# An antibody Fv against an HPr phosphocarrier protein

A methionine on a helix of the target sits among several heavy-chain side chains of the starting antibody. The target is an HPr family phosphocarrier protein from Acetobacteraceae. All structures and binding effects here are computed, and only experiments could confirm them.

Target: MSQDLFVRELRIVNRLGLHARAAAKLVTTAEGYEAETTVERAGNVVSALSIMGLMMLGAGEGETILVRSHGQQAREALEAVVALISDGFGERD

Starting Fv: VH: EVQLVESGGGLVQPGGSLRLSCAASGYISSDSLINWVRQAPGKGLEWVGWIYLGNGMKTYAADFKRRFTFSLDTSKSTAYLQMNSLRAEDTAVYYCAKISSRLHGLPLGMDVWGQGTLVTVSS VL: DIQMTQSPSSLSASVGDRVTITCSASQDIDEALNWYQQKPGKAPKVLIYFADSLESGVPSRFSGSGSGTDFTLTISSLQPEDFATYYCQQILKQPFTFGQGTKVEIK

Predicted starting complex, target first:
């Protein structure tokens, strides 16, 4: 039933990358949806609900990450996370 | 209350190996990082690296990548630091320290430290 | 790697003095800076998270400020138990480097 898996490949666009504050915004965004969202970089996969895991990825400006969502609101979750990341986590560079 | 206790330090000759343990007691969330930090006698703190308890993902500072390896034994609530090809400059007190926080809180720091274990690398 | 430089390396002060320690990052680290206190023979103890957030139980005479590259730890009225070495650490980007430390000694 909930086989829908939505996937997007993204580049980090903000100068500071996926640092602690950016990770916190990602967690807050993903938490708002009934979906399981993960972020992958260089073969390491972490939950989008884990600030510590997201920081461990070490994703810097220009680096590629893969975002996956599945569940009842997977499309909405992915779209929201993609929008946040594409906006550079709201950071002015 | 969470406590961390390092052990396994001692005297070792250059080129030798030593395995340090960081034993945890009390509850530690799987969304936590165990850091290794060292301090040479009379010197400052140096970050060695960390291991993520959620999936065992590891990061090392560049100077240690080839000689040091982190691992976990979750059945013993223990993290390990395997040190190989030891040099005199590796002489230091080695600490393990925990970072964990609520997902939405940002007090992200090394809030629990062990007492340290001394490694002496000398002929 | 992001280099963290503390100033001064050491200072002497009297009880009651206002003490200021600075920490400069080699690149923008946002507010991702922690401060630690270490007494001789002891493990470090976190004082301040994220530039200005005090750890529970830390006296209010400690305060932190700064963003970007320049950060300050202030002790508004130095007490006998505050004679220690203080370290900053950036937590923006791995490796999570420390400053070289500032030793605060009794005058």
């Amino acid at each position: 039933m909930s086989q829908d898996l939505f996937v997007r490949e993204l580049r980090i666009v903000n100068r500071l990358g996926l640092h602690a504050r950016a990770a916190a915004k990602l967690v807050t965004t993903a938490e708002g949806y009934e979906a399981e969202t993960t972020v992958e970089r260089a073969g390491n996969v972490v939950s989008a609900l884990s600030i510590m895991g997201l920081m461990m990825l070490g994703a810097g400006e220009g680096e590629t990450i893969l975002v996956r969502s599945h569940g009842q609101q997977a499309r909405e979750a992915l779209e929201a996370v993609v929008a946040l990341i594409s906006d550079g986590f709201g950071e002015r560079d | 209350e969470v406590q961390l206790v390092e052990s396994g330090g001692g005297l070792v000759q250059p080129g030798g190996s030593l395995r340090l343990s960081c034993a945890a007691s009390g509850y530690i969330s799987s969304d936590s990082l165990i850091n290794w930090v060292r301090q040479a006698p009379g010197k400052g703190l140096e970050w060695v690296g960390w291991i993520y308890l959620g999936n065992g993902m590891k990061t090392y500072a560049a100077d240690f990548k080839r000689r040091f390896t982190f691992s976990l034994d979750t059945s013993k609530s223990t993290a390990y630091l395997q040190m190989n090809s030891l040099r005199a400059e590796d002489t230091a007190v080695y600490y393990c320290a925990k970072i964990s926080s609520r997902l939405h809180g940002l007090p992200l720091g090394m809030d629990v430290w062990g007492q340290g274990t001394l490694v002496t690398v000398s002929s | 790697d992001i280099q963290m430089t503390q100033s001064p390396s050491s200072l002497s002060a009297s009880v009651g003095d206002r003490v200021t320690i600075t920490c400069s990052a080699s690149q923008d680290i946002d507010e991702a800076l922690n401060w630690y206190q270490q007494k001789p023979g002891k493990a470090p103890k976190v004082l301040i998270y994220f530039a200005d957030s005090l750890e529970s139980g830390v006296p209010s005479r400690f305060s932190g400020s700064g963003s970007g590259t320049d950060f300050t730890l202030t002790i508004s009225s130095l007490q006998p138990e505050d004679f220690a070495t203080y370290y900053c650490q950036q937590i923006l980007k791995q490796p999570f480097t420390f400053g070289q430390g500032t030793k605060v000694e009794i005058k």

Numbering is sequential along each chain. VH surrounds that methionine, target Met52, and nearby Met56, while VL reaches target Arg15, Leu16, His19 and Arg21. Each variant is compared with the baseline, the best design so far.

## VH Leu103Ile

Does VH Leu103Ile gain or lose affinity relative to the baseline?

Result: Neither; predicted affinity is conserved. In CDR-H3, Leu103 only grazes target Val27 and Ile51, and isoleucine makes no lasting contact, so little seems to be at stake. The baseline stays.

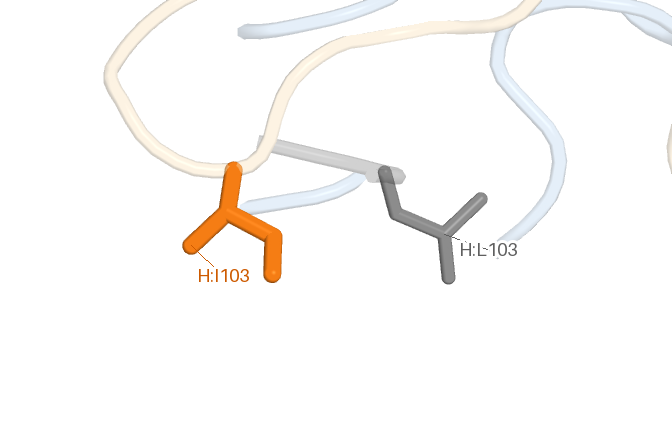
VH Leu103Ile, old binder overlaid on the new pose, with the old side chain gray and the new orange; target residues, blue elsewhere, are too distant to draw. In every panel, a dashed line is a polar contact in that particular model; the description keeps to bonds found in a majority of the models.

## VH Asp31Gln/Leu103Ile, VL Phe50Trp/Leu92Phe

What's the verdict on these four mutations?

Result: Unfavourable, with weaker predicted binding. VH Gln31 loses aspartate's hydrogen bond to target Ser50, VL Trp50 leaves target Ala20, and VH Ile103 makes no steady contact. VL Phe92 trades target Leu16 for Arg21 and a backbone bond to Ala20. The losses apparently outweigh the gains, though no single mutation can be blamed.

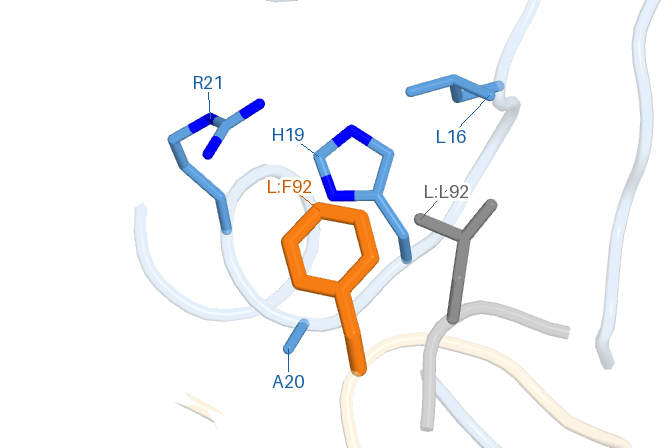
VL Leu92Phe with target Leu16, His19, Ala20 and Arg21.

## VH Asn55Ile/Leu103Val/Leu108Gly, VL Leu92Val

Is this variant affinity-enhancing, affinity-reducing or affinity-neutral?

Result: Affinity-neutral, as modelled, and not kept. VH Ile55 gives up a hydrogen bond to the target Val45 backbone, VH Gly108 no longer touches target Met52, and VH Val103 remains marginal. VL Val92 still rests against target Leu16 and His19, suggesting that a smaller aliphatic group suffices there.

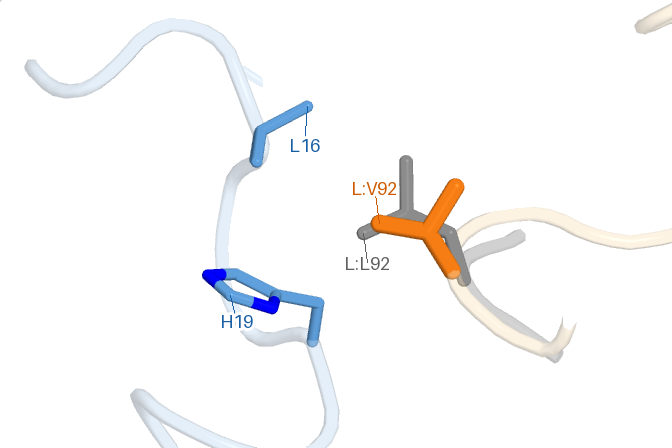
VL Leu92Val with target Leu16 and His19.

## VH Asp31Trp/Tyr52Gln/His104Lys/Leu108Val

Does this variant gain or lose affinity?

Result: It loses a great deal of predicted affinity. The original VH residues supply two hydrogen bonds to target Ser50, another to target Glu31, and packing around Met52. Replacing them together may remove too much, but the complex cannot be modelled reliably, so the new contacts are unknown.

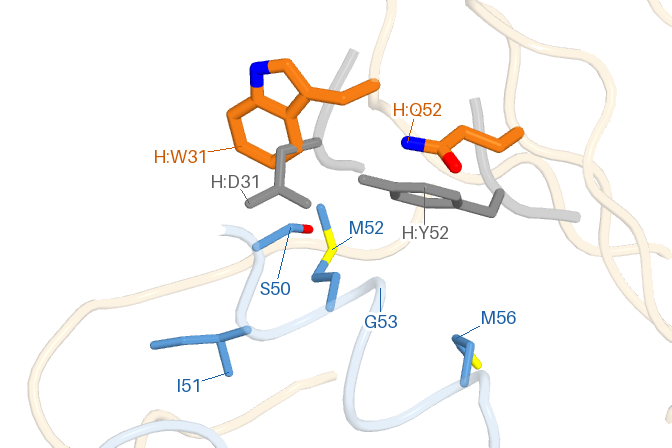
VH Asp31Trp/Tyr52Gln with target Ser50, Met52, Gly53 and Met56.

## VL Glu31Phe

What's the verdict on VL Glu31Phe?

Result: Unfavourable; binding is predicted to weaken. This CDR-L1 glutamate forms a salt bridge with target Arg21. Phenylalanine lies against the arginine instead, which apparently cannot replace a polar partner for its charged tip.

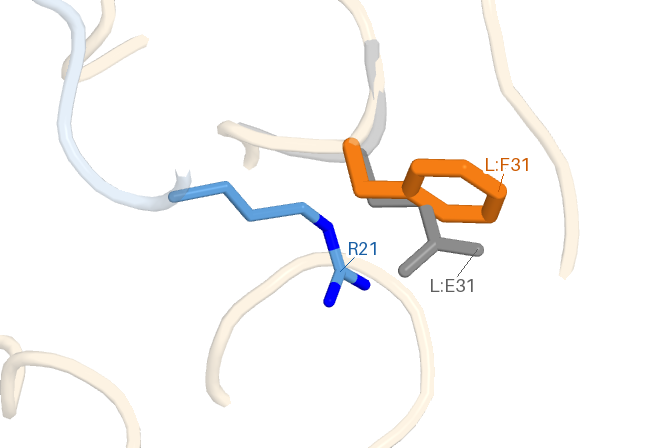
VL Glu31Phe with target Arg21.

## VH Asp31Val/His104Ser, VL Asp30Gln

How should this variant be categorised?

Result: Strongly affinity-reducing in the prediction. VH Val31 loses the hydrogen bond to target Ser50, and VH Ser104 loses histidine's contacts with target Val27 and Glu31. VL Gln30 exchanges a salt bridge with target Arg21 for a hydrogen bond to target Glu91. Three polar links go at once, and their costs cannot be separated.

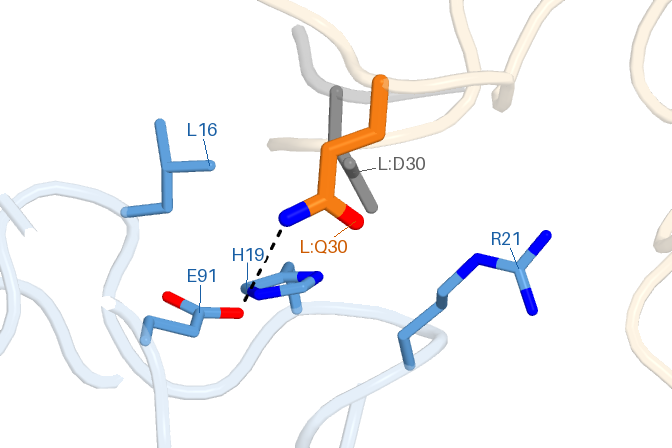
VL Asp30Gln with target Leu16, His19, Arg21 and Glu91.

## VH Tyr52Ile

Does VH Tyr52Ile gain or lose affinity?

Result: It loses predicted affinity. The CDR-H2 tyrosine covers target Met52, Gly53 and Met56 and hydrogen-bonds to Ser50, whereas isoleucine reaches only Met56. Glycine leaves a flat patch on the helix, which a ring probably covers better than a branched chain.

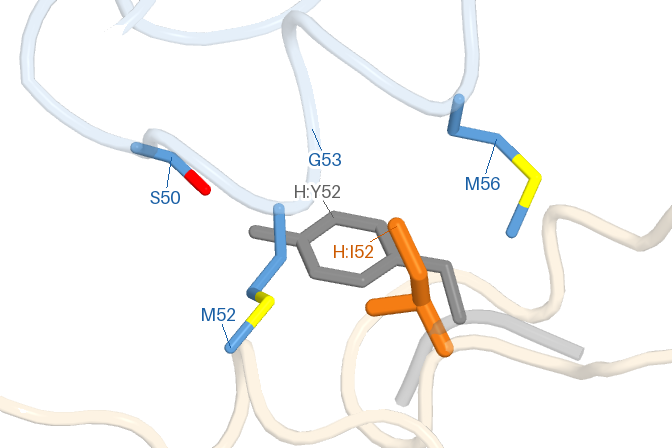
VH Tyr52Ile with target Ser50, Met52, Gly53 and Met56.

## VH Tyr52Pro/Asn55Thr/Ser101Gly, VL Leu92Pro

What's the verdict on this combination?

Result: Very unfavourable, with much weaker computed binding. It removes the VH Tyr52 ring and replaces the residues touching target Val45, Met52, Leu16 and His19 from VH 55, VH 101 and VL 92. Two prolines could also distort their loops, but no trustworthy binding geometry emerges to show this.

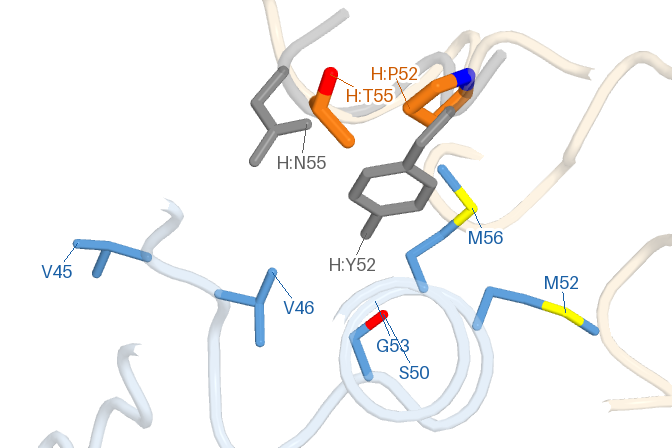
VH Tyr52Pro/Asn55Thr overlaid on the baseline pose, with target Val45, Ser50, Met52 and Met56.

## VL Asp30Thr

Is VL Asp30Thr affinity-enhancing, affinity-reducing or affinity-neutral?

Result: Affinity-reducing, as modelled. Aspartate pairs with target Arg21 and rests on Leu16. Uncharged threonine loses the salt bridge and only brushes Leu16, suggesting that this arginine favors an acid here.

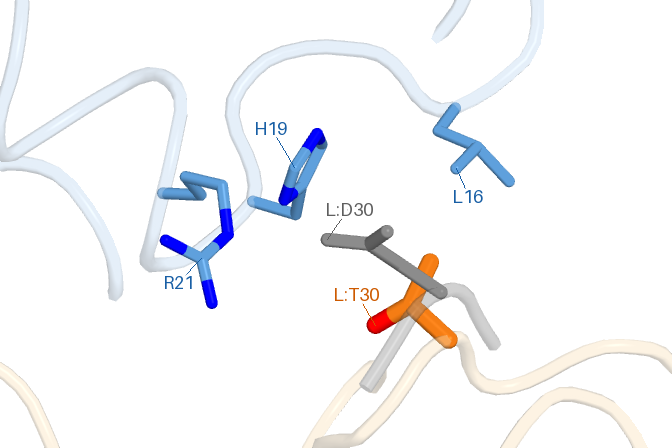
VL Asp30Thr with target Leu16, His19 and Arg21.

## VH Leu33Ala/Tyr52Phe, VL Ile91Phe

Does this variant gain or lose affinity?

Result: It gains predicted affinity and becomes the baseline. VH Phe52 keeps the ring contacts with target Met52, Gly53 and Met56 without the Ser50 hydrogen bond. VH Ala33 touches only Met52, perhaps making room for VH Trp50, which now reaches it too. VL Phe91 presses on target Met55, which isoleucine only grazes. The credit belongs to the combination.

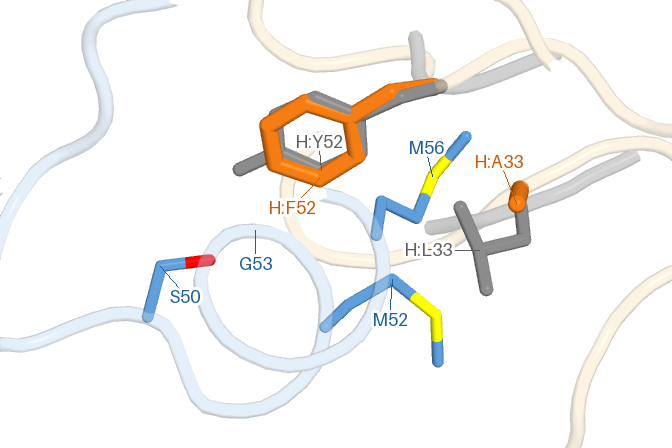
VH Leu33Ala/Tyr52Phe with target Ser50, Met52, Gly53 and Met56.

## VH Asp31Tyr/Ala33Val, VL Asp28Asn/Glu31Gln

What's the verdict on these mutations?

Result: Neutral; predicted binding is about unchanged, so the baseline stays. VH Tyr31 lies against target Leu49 and Ser50, bonding to the serine through its backbone, while VH Val33 retains Met52. VL Asn28 loses the salt bridge to target Arg15, but VL Gln31 still hydrogen-bonds to Arg21. Gains and losses may cancel.

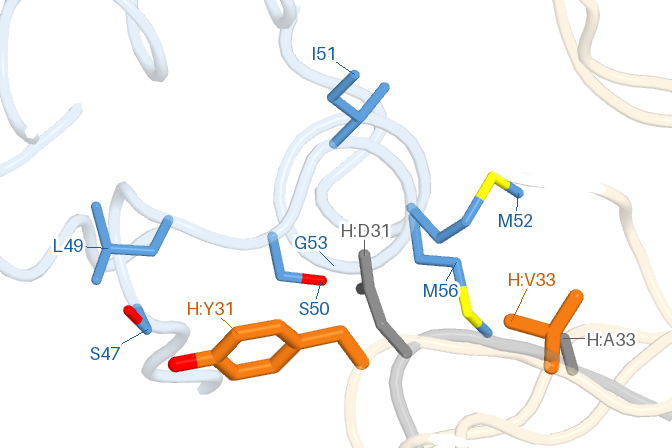
VH Asp31Tyr/Ala33Val with target Leu49, Ser50, Met52 and Met56.

## VH Ala33Met/Trp50Leu/Phe52Ser

How should this variant be categorised?

Result: Strongly affinity-reducing, by computation. VH Leu50 and Ser52 both lose target Met52, keeping only Met56, and Gly53 is uncovered. VH Met33 reaches both methionines, but a flexible chain seems a poor substitute for two aromatic rings.

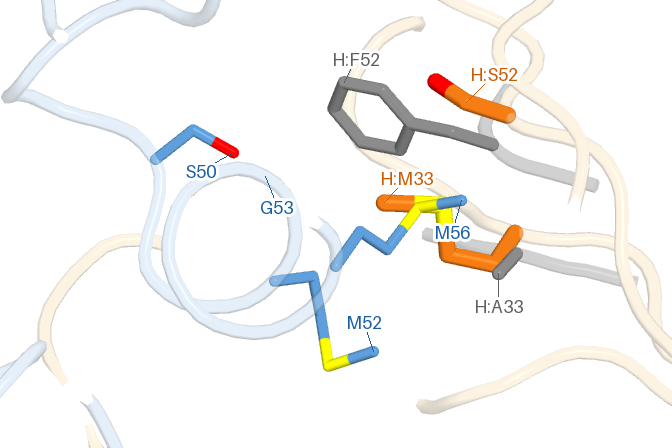
VH Ala33Met/Phe52Ser with target Ser50, Met52, Gly53 and Met56.

## VL Gln94Ser

Does VL Gln94Ser gain or lose affinity?

Result: Neither; predicted affinity is conserved, and the mutation is not kept. The CDR-L3 glutamine touches target Met56 and hydrogen-bonds to its backbone, while the shorter serine does neither. That bond may be worth little more than the bonds to water it replaces.

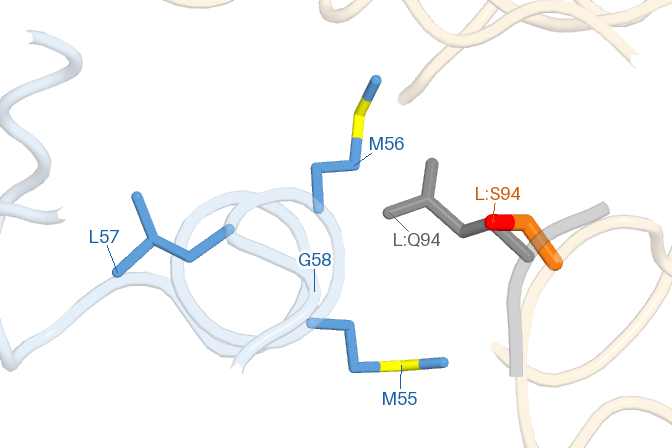
VL Gln94Ser with target Met55, Met56, Leu57 and Gly58.

## VH Ser101Gly/Leu103Ile/Pro107Leu, VL Phe91Ile

What's the verdict on this set?

Result: Favourable: predicted binding improves, and this becomes the baseline. The three CDR-H3 positions go from no steady contact to glancing contact at most, and VL 91, isoleucine again, loosens its hold on target Met55. However, VH Asp31 gains hydrogen bonds to the target Ile51 and Met52 backbone. A reshaped CDR-H3 may let this carboxylate settle against the start of the helix, where backbone NH groups are free.

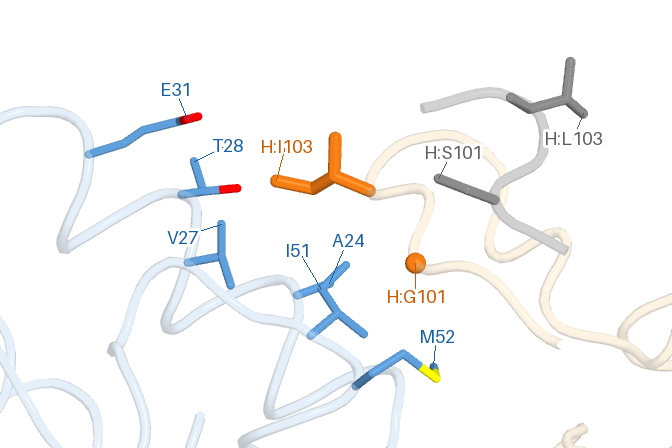
VH Ser101Gly/Leu103Ile, old binder overlaid on the new pose, with target Val27, Glu31, Ile51 and Met52.

## VL Phe96Leu

Is VL Phe96Leu affinity-enhancing, affinity-reducing or affinity-neutral?

Result: Affinity-enhancing in the prediction, and carried forward. Phenylalanine only skims target Met55, and leucine has no steady target contact. Yet VH Leu108 and VL Ile91 now pack against Met55, so the smaller side chain probably lets its neighbours close in.

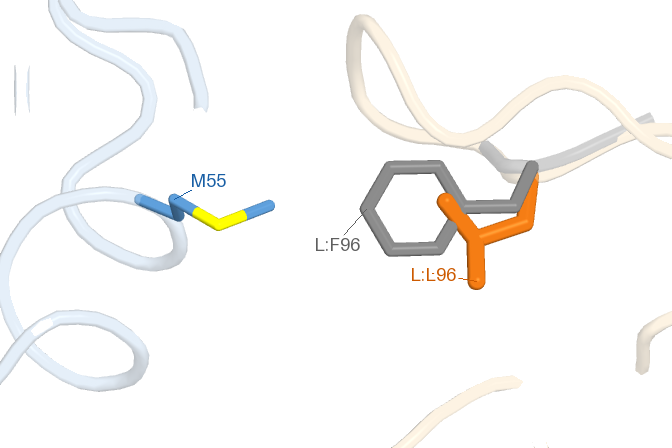
VL Phe96Leu with target Met55.

## VH Phe52Tyr/Arg102Val, VL Glu55Gln

Does this variant gain or lose affinity?

Result: Neither; computed affinity is conserved and the baseline stays. VH Tyr52 covers the same three target residues as phenylalanine, suggesting that the ring matters more than the hydroxyl. VH 102 only brushes target Ile51 in either form, and VL 55 stays clear of the target. VH Asp31 shifts a hydrogen bond from target Ser50 to the Gly53 backbone.

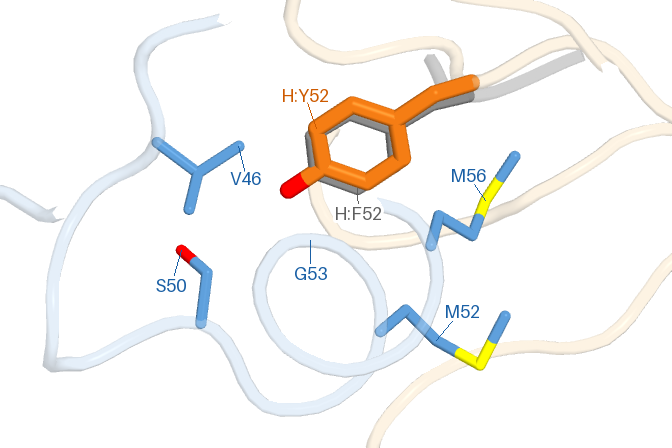
VH Phe52Tyr with target Ser50, Met52, Gly53 and Met56.

## VH Asp31Asn, VL Asp28Gln/Leu92Gln/Gln94Leu

What's the verdict on these four mutations?

Result: Very unfavourable, with much weaker predicted binding. VH Asn31 loses aspartate's hydrogen bonds to target Ser50, Ile51 and Met52, plausibly because it lacks the charge. VL Gln28 loses target Arg15, and VL Leu94 leaves Met56. VL Gln92 gives up target Leu16 but gains a backbone bond to Ala20. No one mutation is isolated as the cause.

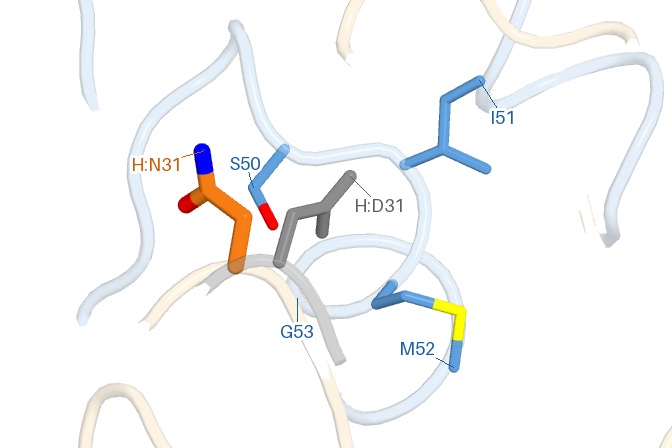
VH Asp31Asn with target Ser50, Ile51, Met52 and Gly53.

## The best design

The best design carries VH Leu33Ala/Tyr52Phe/Ser101Gly/Leu103Ile/Pro107Leu and VL Phe96Leu. It is predicted to bind far better than the start, with a confidently modelled interface.

Final Fv: VH: EVQLVESGGGLVQPGGSLRLSCAASGYISSDSAINWVRQAPGKGLEWVGWIFLGNGMKTYAADFKRRFTFSLDTSKSTAYLQMNSLRAEDTAVYYCAKISGRIHGLLLGMDVWGQGTLVTVSS VL: DIQMTQSPSSLSASVGDRVTITCSASQDIDEALNWYQQKPGKAPKVLIYFADSLESGVPSRFSGSGSGTDFTLTISSLQPEDFATYYCQQILKQPLTFGQGTKVEIK

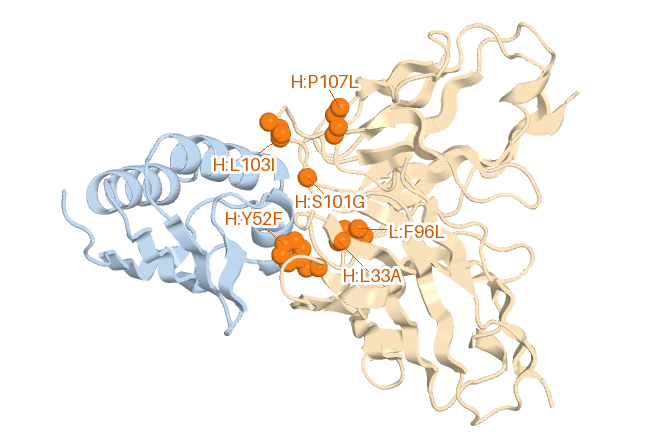
The final complex, target pale blue and binder pale orange, with side chains that differ from the start as orange spheres.

## What this target wants

The predictions favor aromatic cover over target Met52, Gly53 and Met56, supplied by tryptophan at VH 50 and phenylalanine or tyrosine at VH 52. Target Met55 suits aliphatic packing from VH Leu108 and VL Ile91, with leucine preferred to phenylalanine at VL 96. Target Leu16 and His19 accept leucine or valine at VL 92.

Among polar contacts, the predictions favor VH Asp31 at target Ser50 and the adjoining backbone; tyrosine is the only replacement seen in a variant that holds level. Target Arg21 favors aspartate at VL 30 and glutamate, or possibly glutamine, at VL 31. The bonds from VL Asp28 and Gln94 appear more dispensable.

The changes to avoid, on these predictions, are removing the ring at VH 52, stripping Arg21 of its polar partners, and breaking several polar contacts at once.